# Side-chain changes in a minibinder against a DsrE family protein

The starting design is a three-helix minibinder of 81 residues, set against a mostly helical patch of its target, a DsrE family protein from Thermodesulfobium.

Target sequence: MSEKLVVTVTAGPDDPEKATFAFIMANTALIMEMDVTMIFQSNGIYNVTKGTYEHIKAVDHESIKEHVENFIENGGKLLACIPACISKEIPKDQLIDGVQMIKAGRALKEMMEADLVLNY

Starting design: GNKTAQKVAEEYKDEIFNELKKRFKGIFPDESDKQLEGRSQRRLNRLFKNAKERGERQGAKTLEEYRAIVRKKARFYFSLL

Computed backbone of the complex, before any changes:
């Protein structure tokens, strides 16, 4: 049985280093054979937005796009909170492929099922 | 192609497997040798699958193009482990 990690991400273009570390932990967990779900809230939604995630970059790290591509390739799940999409006026077709839009109930269920929850 | 990706996989498999196993042993010191080998082989298989798919999306055709993809993915894994 695989252990489950949930990573919640509120950092985005406002804190590229924190956003990057969220993906570092998420990708490491996938490589270590955990089941990993990332949940994007607030400014974190920009980490999965076309035209934006290409430009979120911390010094000495790859762009968020590169981290996202690795995450998807290794079977990670990407969830985006609907209120963040609404407040930031991001329509579904501006989110990258594979992102599922969710509400708070689903987010809490994912966390309750996790063996570990990390918040960035 | 499929044949080109397979040739590159054969070229790198022993080196990447051994490095993965070494790093997994550091993280999971209580796992048996058989468990560490299984973990390493499953991750290696995923690396080559991802490299083949990335090469197909990028239109890669040569051995060197696939070598570059495999090396980049291996460096990514090793940077995290």
């Amino acid at each position: 049985m695989s252990e489950k990690l949930v990573v919640t991400v509120t950092a985005g273009p406002d804190d590229p280093e924190k956003a990057t570390f969220a993906f570092i932990m998420a990708n490491t967990a996938l490589i270590m054979e955990m089941d990993v779900t990332m949940i994007f809230q607030s400014n974190g939604i920009y980490n999965v937005t076309k035209g934006t995630y290409e430009h979120i970059k911390a010094v000495d790290h790859e762009s968020i796009k590169e981290h996202v591509e690795n995450f998807i390739e290794n079977g990670g799940k990407l969830l985006a909170c609907i209120p963040a999409c609404i407040s930031k006026e991001i329509p579904k077709d501006q989110l990258i492929d594979g992102v599922q839009m969710i509400k708070a109930g689903r987010a809490l269920k994912e966390m309750m099922e996790a063996d570990l929850v990390l918040n960035y | 192609g499929n044949k080109t990706a397979q040739k590159v996989a054969e070229e790198y498999k022993d080196e990447i497997f051994n490095e993965l196993k070494k790093r997994f042993k550091g993280i999971f010191p209580d796992e048996s040798d058989k468990q560490l080998e299984g973990r390493s082989q499953r991750r290696l298989n995923r690396l080559f699958k991802n490299a083949k798919e990335r090469g197909e999306r990028q239109g890669a055709k040569t051995l060197e193009e696939y070598r570059a993809i495999v090396r980049k993915k291996a460096r990514f894994y090793f940077s995290l482990l």

The binder's first helix and the following loop cover target Ile31 and Met32. Its second helix presents arginines and an asparagine to target Glu33, Glu73 and Asn74. Its third lays aromatic and leucine side chains around target Asn27 and Ile31, with lysines reaching Glu66 and Glu73.

All structures and binding effects here come from computation, not measurement. Each variant is built on and compared with the template, the best design so far. Mutated residues always belong to the binder.

1. Asparagine 50 to lysine replaces a second-helix residue that rests on target Glu73 and hydrogen-bonds to Asn74. Relative to the template, the mutation is predicted to strongly disfavor complex formation. No reliable bound arrangement emerges. Despite the nearby negative charge, lysine may be too long to replace the compact amide.

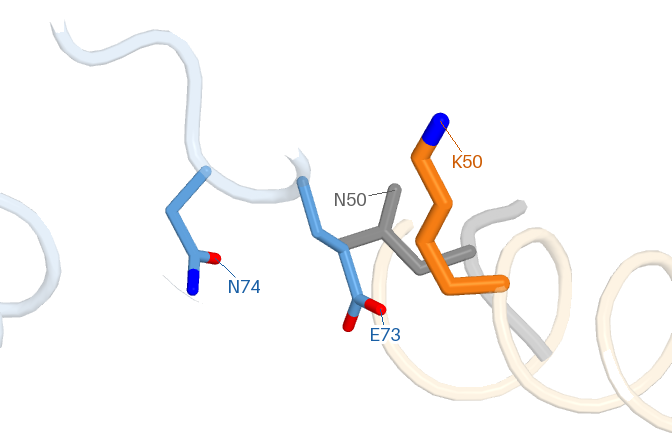
Asparagine 50 to lysine, with the old side chain gray, the new one orange, and target Glu73 and Asn74 blue. Only one of the repeated predictions is pictured each time, with dashes for its possible hydrogen bonds; the text follows the consensus of the predictions, so the two can differ.

2. Phenylalanine 24 to tryptophan alters a contact with target Ile31, while asparagine 50 to arginine alters those with target Glu73 and Asn74. The thing to know about this pair is that it greatly weakens the predicted interaction. The binder cannot be placed with confidence. Both side chains grow, so either might crowd the interface.

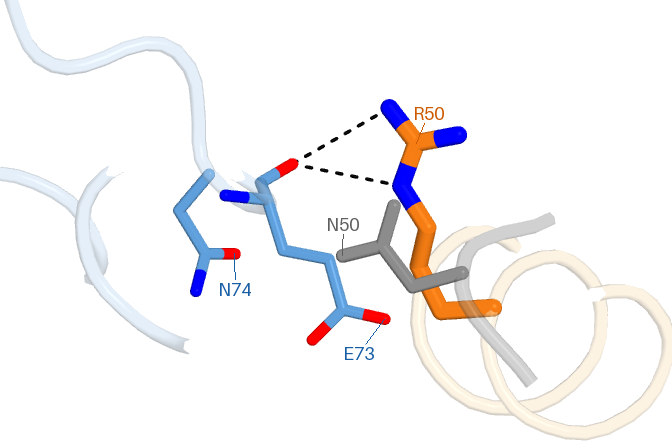
Asparagine 50 to arginine, beside target Glu73 and Asn74.

3. Arginine 42 to isoleucine comes with leucine 81 to asparagine. The arginine forms a salt bridge with target Glu33, and the terminal leucine touches target Ile31. Predicted binding trails the template's by a wide margin. With no dependable structure, the cause could be the lost charge pair, the lost hydrophobic contact, or both.

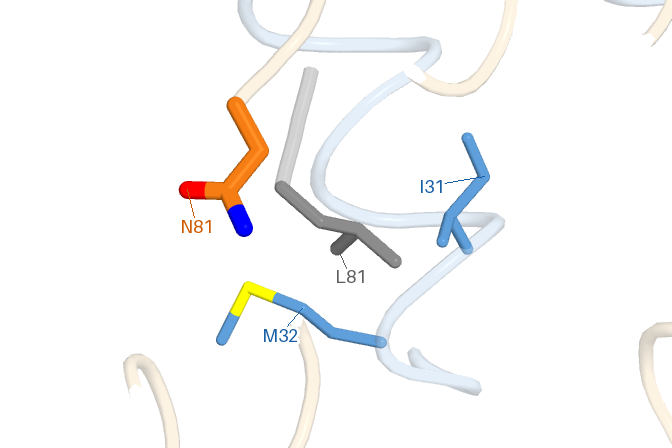
Leucine 81 to asparagine, near target Ile31 and Met32.

4. Phenylalanine 76 to serine removes a third-helix ring lying against target Asn27 and Asn70. Relative to the template, it seems to leave modelled complex formation unaffected. Serine makes no lasting contact and binder Ile27 leaves target Met32, but binder Arg54 gains bonds to target Glu66 and Asn70, which may compensate.

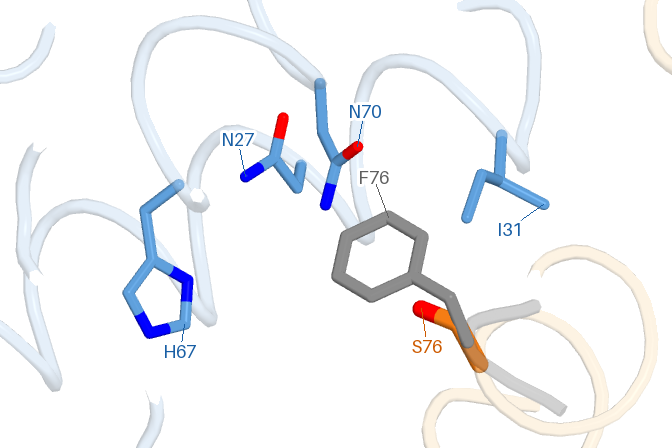
Phenylalanine 76 to serine, with target Asn27, Ile31, His67 and Asn70.

5. Arginine 46 to serine shortens a second-helix residue that hydrogen-bonds to the backbone of target Glu73 and leans on Asn74. The point to note is that it leaves the predicted interaction much as it was. Serine loses both contacts, suggesting they are dispensable. Elsewhere, binder Leu80 reaches target Ile24, while binder Ile27 loses target Met32.

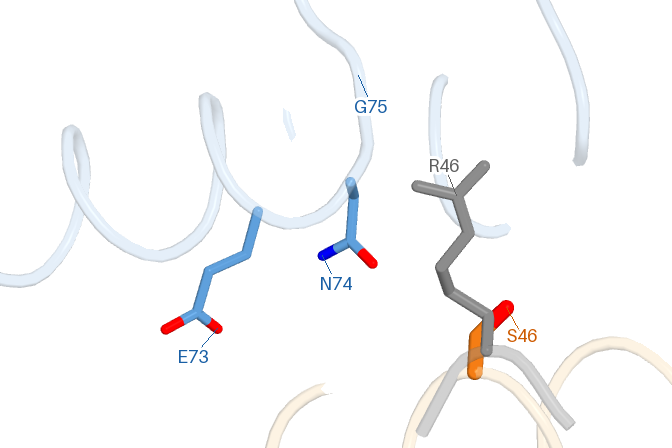
Arginine 46 to serine, with target Glu73, Asn74 and Gly75.

6. Asparagine 50 to arginine now comes alone, replacing the amide that meets target Glu73 and Asn74. Computed binding falls far behind the template's, and no convincing complex forms. This mutation could account for variant 2 by itself. As with lysine, a long, charged side chain apparently does not fit.

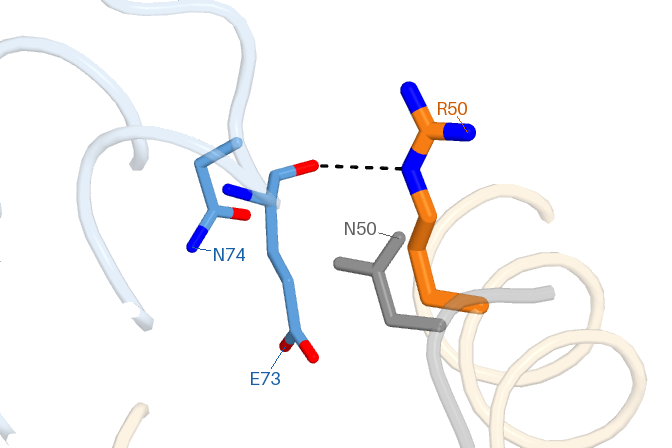
Asparagine 50 to arginine, facing target Glu73 and Asn74.

7. Arginine 42 to asparagine, at the salt bridge to target Glu33, accompanies asparagine 50 to arginine, at the contact with target Glu73 and Asn74. The pair is predicted to strongly disfavor complex formation relative to the template. The binder's placement is again uncertain. Since Arg50 alone does this, we learn little about position 42.

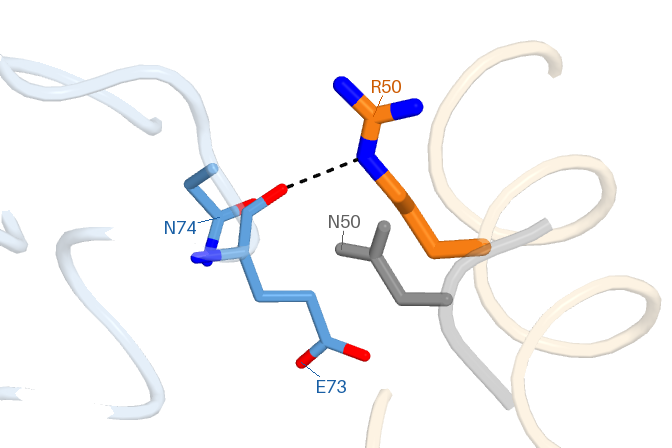
Asparagine 50 to arginine, next to target Glu73 and Asn74.

8. Arginine 43 to glutamate reverses the charge of a second-helix residue that touches target Ile31 and hydrogen-bonds to Asn74 and the Leu30 backbone. The main thing is that it leaves the predicted interaction essentially alone. Glutamate keeps the Ile31 contact but sits near the like-charged target Glu33. Other binder residues may offset this: Arg46 takes over the Leu30 bond, and Arg54 engages target Glu66 and Asn70.

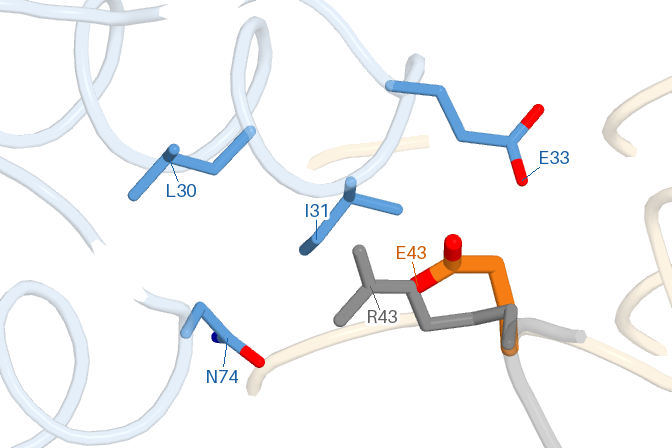
Arginine 43 to glutamate, among target Leu30, Ile31, Glu33 and Asn74.

9. Isoleucine 27 to valine trims a first-helix contact with target Met32, and aspartate 30 to lysine changes a loop residue with no stable target partner. Predicted binding surpasses the template's, and this variant becomes the template. Val27 still meets Met32 and Lys30 finds no partner, so the contacts do not explain the gain. Added positive charge might suit this acidic site, but neither mutation is tested alone.

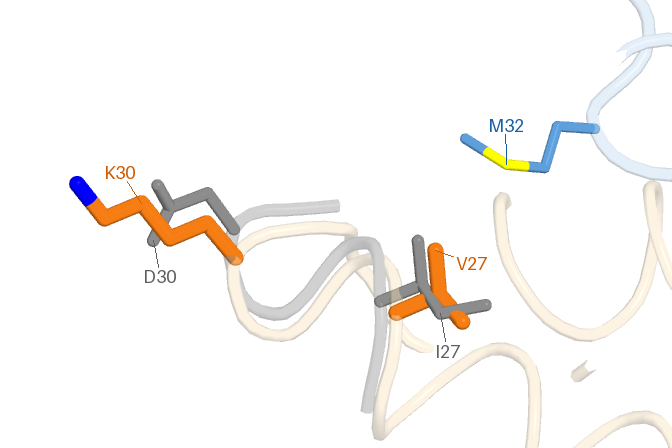
Isoleucine 27 to valine and aspartate 30 to lysine, with target Met32.

10. Arginine 43 to threonine shortens the side chain spanning target Leu30, Ile31 and Asn74. Relative to the new template, modelled complex formation seems unaffected. Threonine only grazes Ile31. Binder Arg46 shifts its hydrogen bond from target Glu73 to Asn74, and binder Arg54 again picks up target Glu66 and Asn70, so neighboring arginines probably cover the loss.

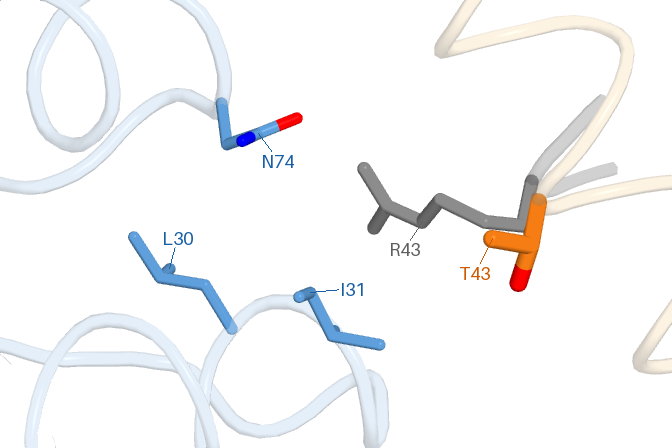
Arginine 43 to threonine, with target Leu30, Ile31 and Asn74.

11. Arginine 46 to phenylalanine puts a ring in place of a hydrogen-bond donor to the target Glu73 backbone. What matters is that it weakens the predicted interaction. The ring lies against target Glu73 and Asn74, while binder Asn50 trades its Asn74 bond for one to the Glu73 backbone. The rigid bulk may be disturbing that sensitive neighbor.

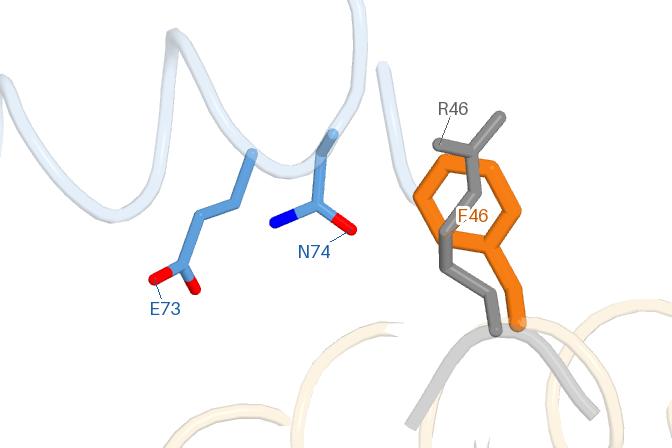
Arginine 46 to phenylalanine, beside target Glu73 and Asn74.

12. Phenylalanine 76 to tyrosine adds a hydroxyl to the ring resting on target Asn27 and Asn70. Computed binding exceeds the template's, and the mutation is carried forward. Tyrosine keeps that packing, extends it to target His67, and hydrogen-bonds to Asn27 and His67; binder Leu80 also reaches target Ile24. The hydroxyl likely satisfies polar partners that phenylalanine cannot hydrogen-bond to and serine cannot reach.

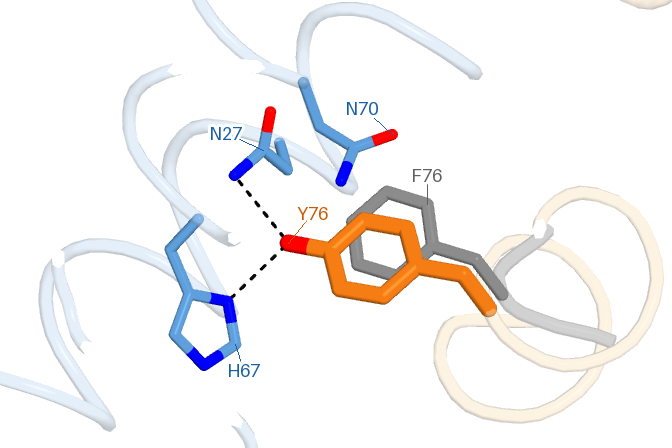
Phenylalanine 76 to tyrosine, with target Asn27, His67 and Asn70.

13. Arginine 46 to isoleucine replaces the residue meeting target Asn74 and the Glu73 backbone. It is predicted to leave complex formation about level with the template. Isoleucine just brushes Asn74. Binder Asn50 gains a bond to the Glu73 backbone, this time without giving up Asn74, which may explain the difference from phenylalanine.

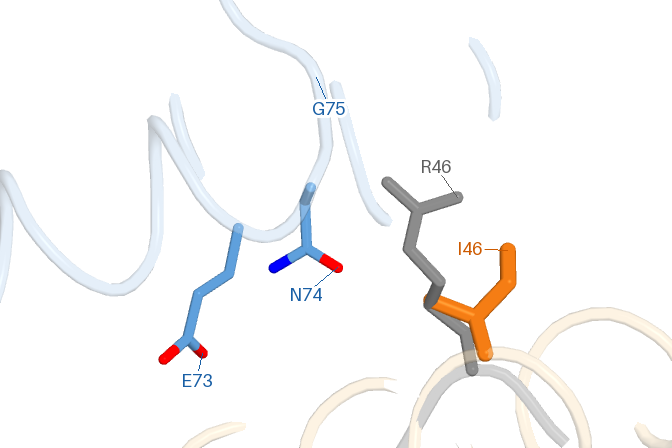
Arginine 46 to isoleucine, near target Glu73, Asn74 and Gly75.

14. Lysine 72 to methionine and leucine 80 to valine both alter the third helix. The lysine pairs with target Glu66, and the leucine nestles among target Ile24, Asn27, Thr28 and Ile31. The thing to know is that together they sharply weaken the modelled interaction. Methionine hardly reaches Glu66, and valine retains only Thr28. Lost packing, the lost salt bridge, or both could be responsible.

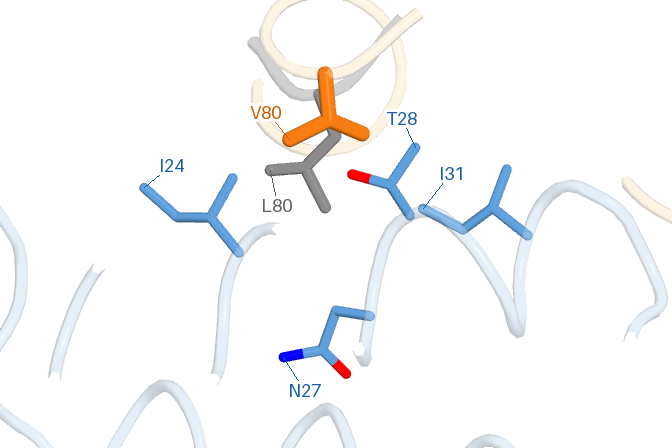
Leucine 80 to valine, with target Ile24, Asn27, Thr28 and Ile31.

15. Lysine 72 to tyrosine changes the same partner of target Glu66. Predicted binding resembles the template's. Tyrosine hydrogen-bonds to target Asn70, while binder Arg54 loses a salt bridge to target Glu69. The lysine thus looks replaceable, casting suspicion on Val80 in variant 14, although tyrosine's new bond may hide a cost.

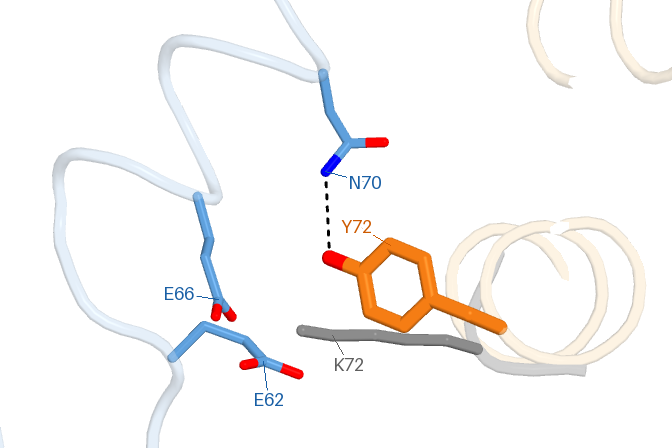
Lysine 72 to tyrosine, with target Glu62, Glu66 and Asn70.

16. Tyrosine 77 to threonine shrinks a third-helix residue lying on target Ile31. Relative to the template, it is predicted to favor complex formation, and it is kept. Threonine still touches Ile31, and binder Lys73 gains a hydrogen bond to target Asn70. The smaller side chain may let the helix settle more comfortably.

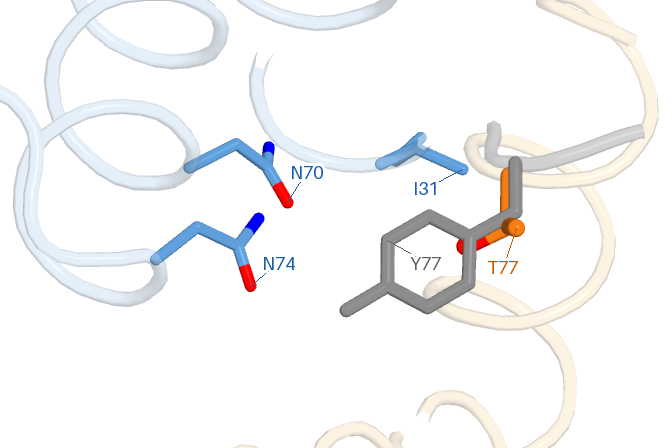
Tyrosine 77 to threonine, with target Ile31, Asn70 and Asn74.

17. Tyrosine 76 to methionine replaces the ring engaging target Asn27, His67 and Asn70, while threonine 77 to leucine enlarges a contact with target Ile31. The key point is that the pair greatly weakens the predicted interaction. Methionine touches only Asn70, and leucine stays on Ile31. Binder Lys73 loses its Asn70 bond, although binder Arg43 gains one to the target Leu30 backbone. Losing tyrosine's hydrogen bonds is a plausible cause, but leucine's bulk may contribute.

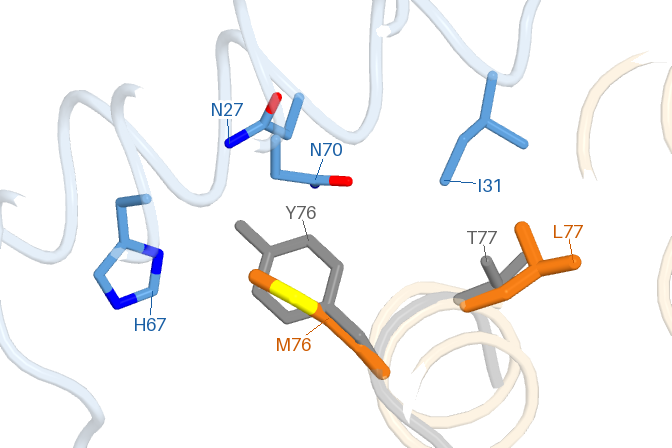
Tyrosine 76 to methionine and threonine 77 to leucine, with target Asn27, Ile31, His67 and Asn70.

The best design is variant 16, which carries Val27, Lys30, Tyr76 and Thr77. Its interface is modelled with confidence, and it is predicted to bind far better than the start.

Final design: GNKTAQKVAEEYKDEIFNELKKRFKGVFPKESDKQLEGRSQRRLNRLFKNAKERGERQGAKTLEEYRAIVRKKARYTFSLL

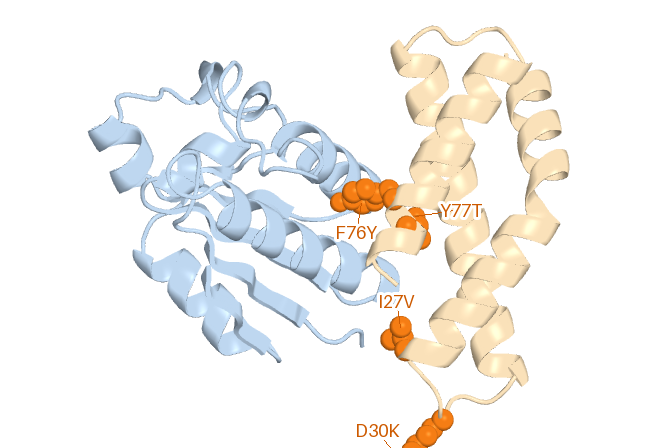
The final complex, with the target pale blue, the binder pale orange, and side chains that differ from the start as orange spheres.

Against this target, the predictions favor hydrophobic cover for target Ile31 and Met32, bordered by well-fitted polar groups and by positive residues facing the glutamates. On the binder, they favor a compact asparagine at 50 for target Asn74, a tyrosine at 76 for target Asn27 and His67, and a small threonine at 77 against Ile31. Evidence from paired mutations, which is less certain, supports keeping Leu80, Leu81 and Arg42, and adopting Val27 with Lys30.

Binder positions 43, 46 and 72 tolerate some substitution despite their polar contacts. The predictions argue against long, positive side chains at 50 and phenylalanine at 46, and, more tentatively, against shortening Leu80 or combining methionine at 76 with leucine at 77.